# Reading a nanobody interface on the sulfur oxidation protein SoxY

Target, SoxY from Pseudomonadota: MAATQPALPELIARLTDGAVPVRGRITLEIPALVENGNSVDTRIVVECPMTEADHVRWIHLIAEKNPFPDMARFHLGPRSGRAEVATTLRLATSQKVTAVAALSTGSYLMSDADVVVTLSACIDGG

Starting nanobody: DVQLVESGGGLVQAGGSLRVSCAASGRTFAIFYMGWFRQAPGKEREFVAAIIWSDGSTYYADSVKGRFTISRDSAKNTVYLQMNSLKPEDTAVYYCAATSTIVTNPRRAKERIDYWGQGTQVTVSS

Predicted complex (target, then binder):
Amino acid sequence: MAATQPALPELIARLTDGAVPVRGRITLEIPALVENGNSVDTRIVVECPMTEADHVRWIHLIAEKNPFPDMARFHLGPRSGRAEVATTLRLATSQKVTAVAALSTGSYLMSDADVVVTLSACIDGG
Amino acid sequence: DVQLVESGGGLVQAGGSLRVSCAASGRTFAIFYMGWFRQAPGKEREFVAAIIWSDGSTYYADSVKGRFTISRDSAKNTVYLQMNSLKPEDTAVYYCAATSTIVTNPRRAKERIDYWGQGTQVTVSS
């Protein structure tokens, strides 16, 4: 039996226990084009006060064409201070990068961007 | 990298019009967003107008809506700011700005600028 990766909607549904995430309160910042997908600077900002009653519980980053699509996970709480994370991603190929966040209120948020990864033509030896 | 060169600043009487230009060169294929900021003496640099490169969507600061129009010539990698009904409070150095970072909430794109021009002076006399 071939083990296939679940499609992006199924991956999202697993994270949200079937709840439909909404757009608008989560911003993904990511380069539009990179020459090498090994270190892609990525930032996520959520509009959230980060109080005991209303805070981000986690953020997941998904790149469905990577060998392991759920590639970065961040756990936050009211004492985290900011509803913001920064990281570097490894993208296997040009693809959609999706951010999903869970709020303590039971809501889920998502945003996505299409990133182009080119094969480097630079002579850098790396 | 991207280089930005402004032109077209000058002295104009209140109520008059002026057009400034910004030509981009270098790695322009990665541009997500181009726009204009301005800085009056003793004040912080403030957003004026922007255009999203891929679809031509435009955004304006409230203080310039209806008076200023941003446009682009994508073949020349150039943006223009047509400034009509100029007021003395429009006096400032106008800076071309660009980003190669996707920001999935375009209204927040003004918070992520990767490249700045040298600026062009616009002076509006009463």

The nanobody's CDR3 loop pairs backbone to backbone with a SoxY strand and the loop after it, at target L28, I30 and A32. CDR1 reaches target L33 and E35. Numbering is sequential along each chain, not by an antibody scheme.

All structures and binding effects here are computed by a model, not measured. Each step mutates the nanobody and is compared with the current lead, the best design so far.

## The middle of the CDR3 strand

Q: Binder I102 pairs its backbone with target I30 and packs against I30, A32 and A113. What does I102->F do?

A: Computed binding drops sharply, and no reliable pose is found. The ring is probably too bulky for this space. The starting design remains the current lead.

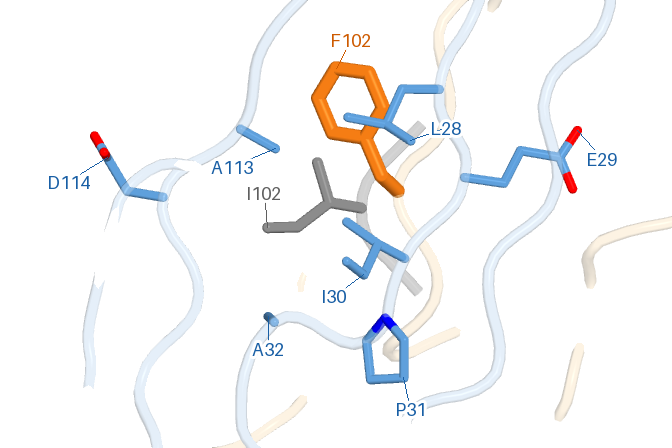
I102->F overlaid on the earlier pose, with the old side chain gray, the new one orange and target residues, including I30, A32 and A113, blue. Only one of the repeated predictions is pictured each time, with dashes for its possible hydrogen bonds; the description keeps to bonds found in a majority of the models.

Q: How does I102->H fare against those same target residues?

A: It scores far below the current lead and is dropped. With no dependable pose to inspect, the inference is that a polar ring suits this aliphatic patch poorly.

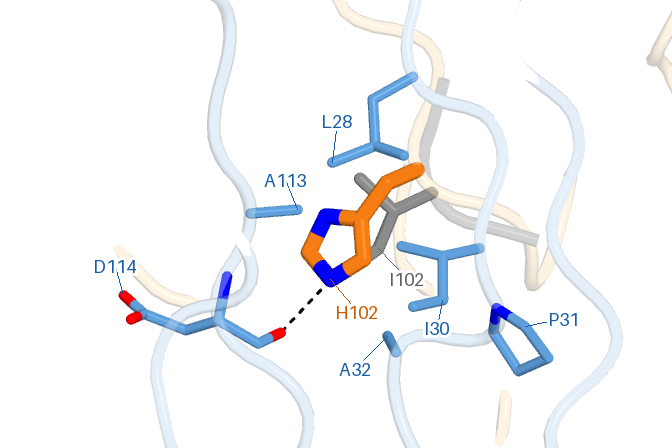
I102->H beside target I30, A32 and A113.

## Alongside the strand

Q: Binder S54 has no stable contact, T101 touches target E29 and I30, and binder R108 rests on target T27. What follows from S54->R, T101->I and R108->K together?

A: The variant is predicted to bind more tightly and becomes the current lead. R54 hydrogen-bonds to the backbone of target D114, I101 packs against target E29 and P31, and K108 grazes target T27 and E47. Arginine's reach or isoleucine's nonpolar surface may help, but no mutation is isolated.

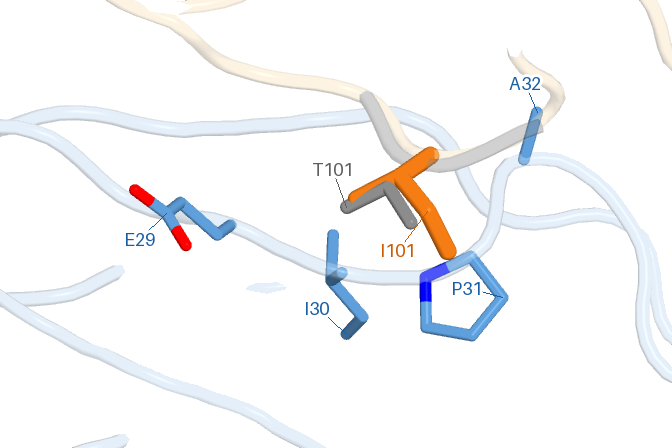
T101->I beside target E29, I30 and P31.

Q: Binder I101 now lies against target E29 and P31. What about I101->V?

A: The score is essentially unchanged, so I101 stays. Valine touches target E29 and I30, suggesting that either branched, nonpolar side chain serves.

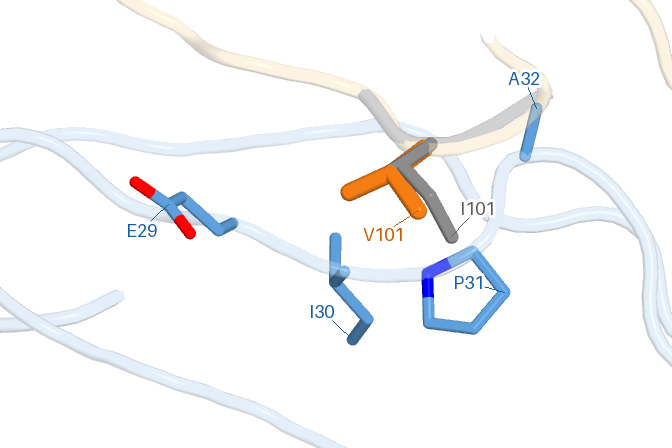
I101->V beside target E29, I30 and P31.

## CDR1 and CDR3 contacts

Q: Binder F29 rests against target L33. What happens with F29->N?

A: Computed binding goes up, and N29 is kept. It still packs against target L33, so the contacts do not explain the gain.

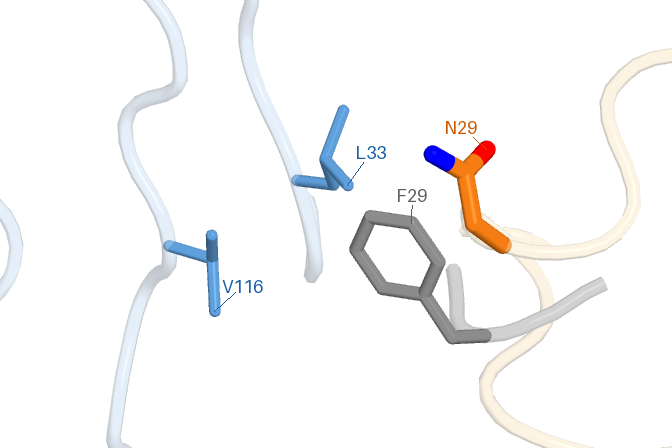
F29->N near target L33 and V116.

Q: Binder F32 grazes target A32, while binder V103 and R112 touch target E29. R112 also forms a salt bridge there and sits near the like charge of target R43. What do F32->G, V103->G and R112->Y do together?

A: The variant scores far below the current lead and is discarded. It has no trustworthy pose. The glycines may loosen the loops, and tyrosine cannot keep the salt bridge, but these effects cannot be separated.

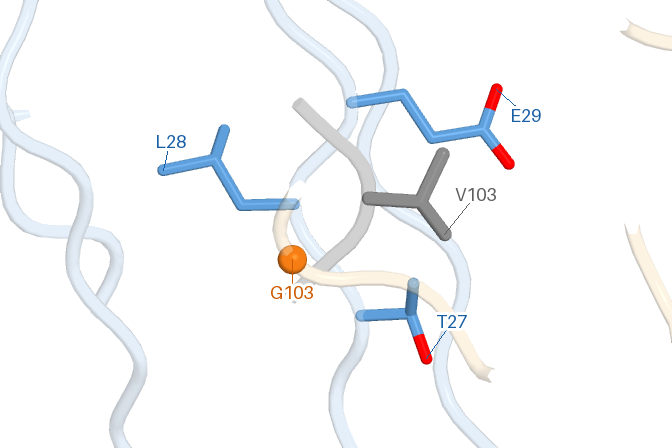
V103->G overlaid on the earlier pose, with target T27, L28 and E29.

Q: What does F32->Y alone do at that glancing contact with target A32?

A: Predicted binding holds level, and F32 stays. Tyrosine likewise only brushes target A32, so its hydroxyl apparently adds little.

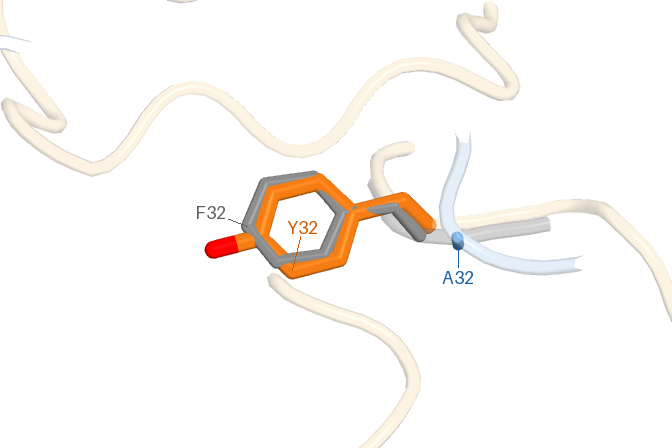
F32->Y near target A32.

## CDR2 and the target backbone

Q: Binder R54 now hydrogen-bonds to the backbone of target A32 and D114. How does R54->Y compare?

A: It is predicted to bind much more weakly, so R54 remains. Tyrosine makes no lasting contact, probably because it lacks arginine's flexible reach and multiple donors for backbone carbonyls.

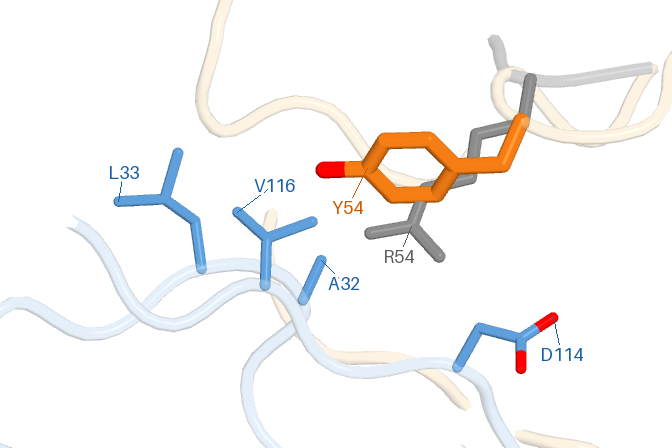
R54->Y near target A32, L33 and D114.

## Along CDR3

Q: Binder T104 packs against target L28, hydrogen-bonds to its backbone and also bonds to target S111. What comes of T104->I?

A: Computed binding falls steeply, and T104 stays. The variant cannot be placed reliably. Isoleucine keeps the branching but is larger and lacks the hydroxyl, suggesting that small size, hydrogen bonding or both matter.

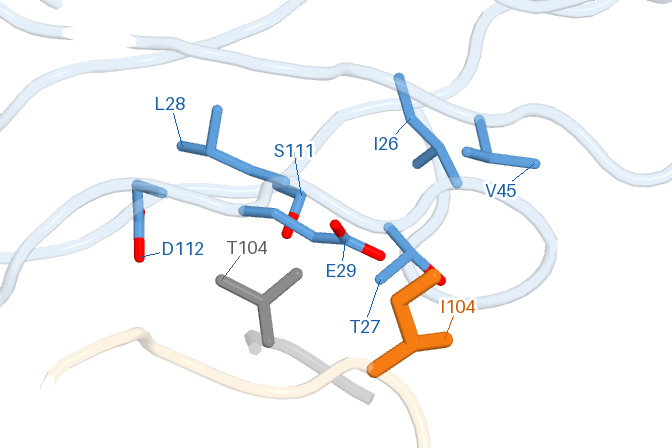
T104->I overlaid on the earlier pose, with target L28 and S111.

Q: Binder S100 pairs its backbone with target A32. What is the effect of S100->D?

A: It scores above the current lead and replaces it. The backbone bond persists, and binder R27 gains a hydrogen bond to the backbone of target L33. Aspartate may act indirectly by helping to position CDR1.

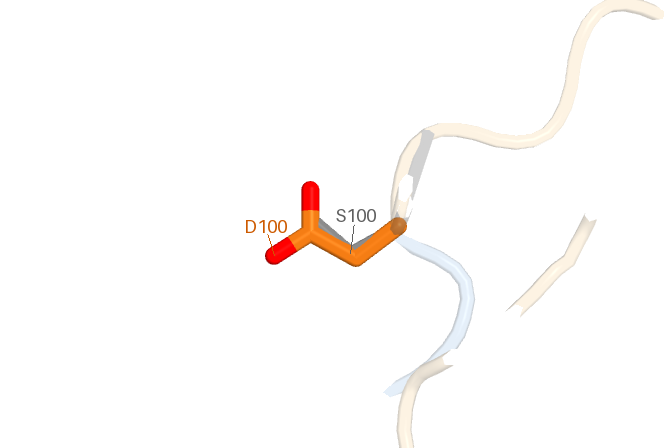
S100->D, with no target residue close enough to draw.

Q: Binder K110 has no regular contact with SoxY. What does K110->F do?

A: Predicted binding tightens, and F110 is carried forward. It makes no regular contact either, but binder N105 gains a hydrogen bond to target T27. A change in how CDR3 settles is a possible cause.

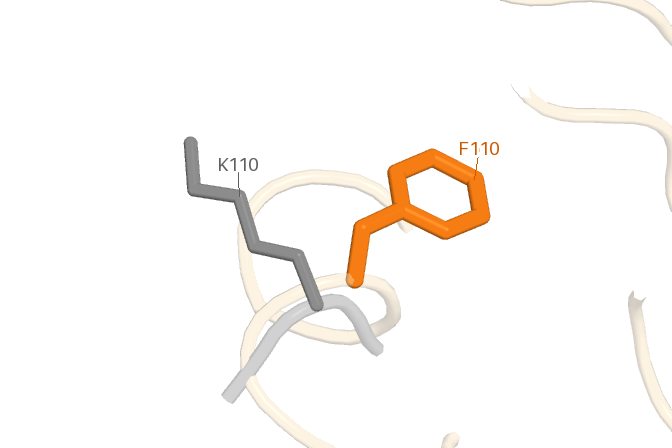
K110->F, with no target residue near enough to show.

Q: Binder R27 bonds to the backbone of target L33, I102 sits against target I30, A32 and A113, and V103 touches target E29. How do R27->A, I102->M and V103->P fare together?

A: Computed binding goes far down, and none is kept. No credible pose emerges. Proline may distort the paired strand, methionine may fit poorly and alanine lacks arginine's donors, but the blame cannot be assigned.

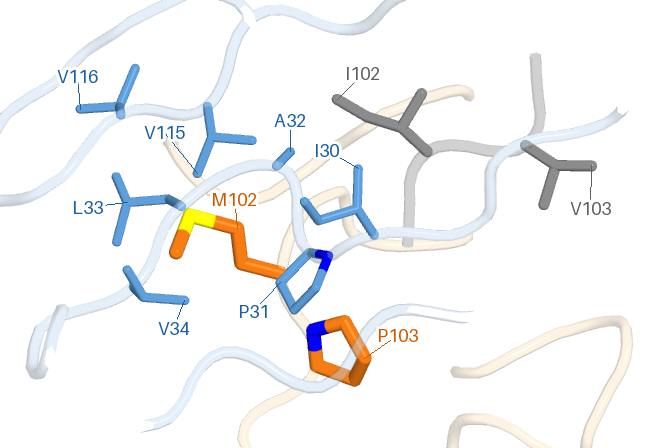
I102->M and V103->P overlaid on the earlier pose, with target I30, P31, A32 and L33.

Q: Binder D100 holds target A32 through its backbone. What happens with D100->P?

A: This variant scores far below the current lead, which keeps D100. The bond to target A32 survives, but binder R27 loses its bond to target L33. That mirrors the aspartate step and supports the idea that position 100 influences CDR1, though proline may also strain CDR3.

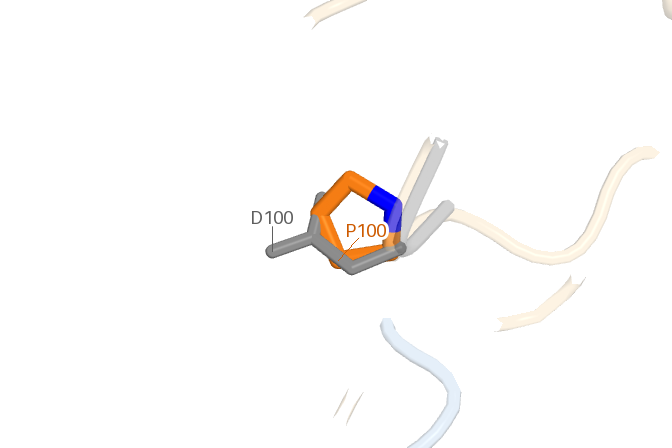
D100->P, with no target residue within drawing range.

## Around target E47 and S111

Q: Binder R107 forms a salt bridge with target E47. What does R107->K change?

A: The score hardly moves, and R107 stays. Lysine keeps no steady contact, and binder N105 loses its hydrogen bond to target E47, so these interactions seem to contribute little.

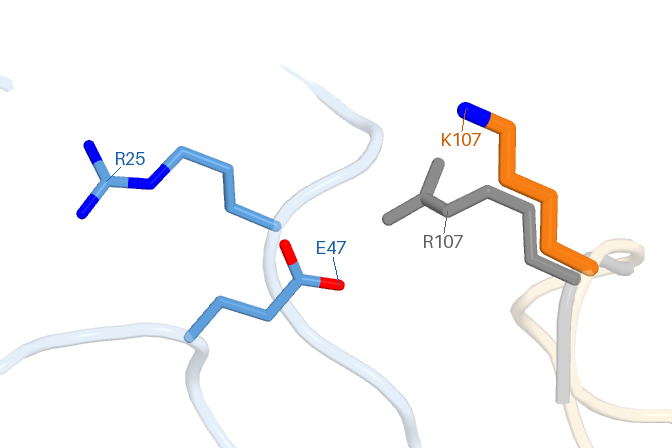
R107->K near target R25 and E47.

Q: Binder R54 bonds to target A32 and D114, I102 contacts target I30, A32 and A113, and T104 engages target L28 and S111. What results from combining R54->S, I102->F and T104->R?

A: Much weaker binding is predicted, and the current lead stands. No reliable pose is found. I102->F is damaging alone in an earlier step and could be enough here, so the other mutations cannot be judged separately.

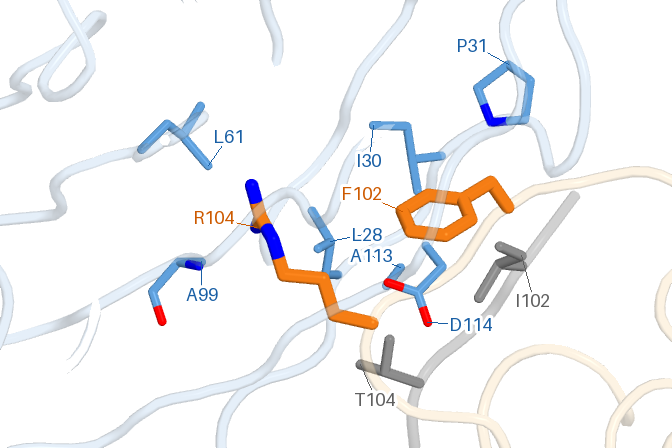
I102->F and T104->R overlaid on the earlier pose, with target L28, I30 and A113.

Q: With binder T104 lying against target L28 and bonding to target S111, how does T104->F do?

A: It scores far below the current lead and is set aside. Its placement is uncertain. Like isoleucine, phenylalanine adds bulk and removes the hydroxyl, which probably spoils a close polar fit.

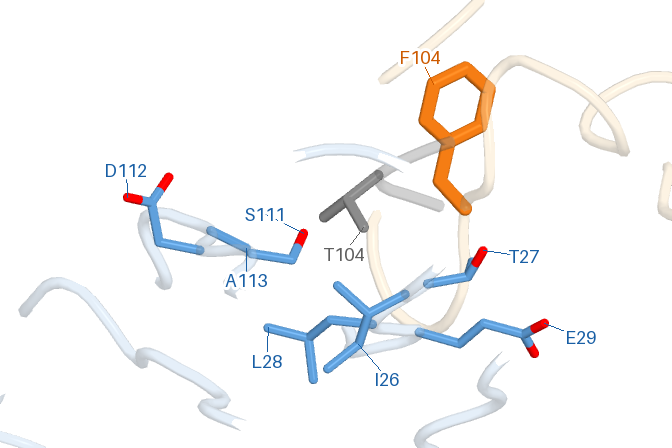
T104->F overlaid on the earlier pose, with target L28, S111 and A113.

## The whole interface

The best design carries F29->N, S54->R, S100->D, T101->I, R108->K and K110->F. It scores far above the start, and its interface is predicted with confidence.

Final nanobody: DVQLVESGGGLVQAGGSLRVSCAASGRTNAIFYMGWFRQAPGKEREFVAAIIWRDGSTYYADSVKGRFTISRDSAKNTVYLQMNSLKPEDTAVYYCAATDIIVTNPRKAFERIDYWGQGTQVTVSS

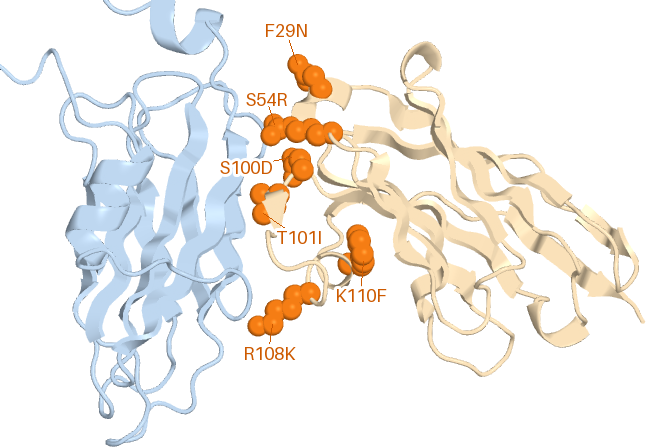
The final complex, with SoxY pale blue, the nanobody pale orange and the side chains that differ from the start as orange spheres.

The predictions favor a CDR3 that pairs its backbone with target L28, I30 and A32. Along it, binder position 102 does best with the aliphatic isoleucine and position 104 with the small, hydroxyl-bearing threonine. Position 101 accepts isoleucine or valine.

Around this core, they favor arginine at binder position 54 to reach the target backbone, aspartate at 100, asparagine at 29 and phenylalanine at 110, with 100 and 110 probably acting indirectly. Binder position 32 tolerates tyrosine, and 107 tolerates lysine.

They disfavor rings at binder position 102, larger hydrophobic side chains at 104, tyrosine at 54 and proline at 100. Glycine and proline at 103 also deserve caution, although each is tested only alongside other mutations.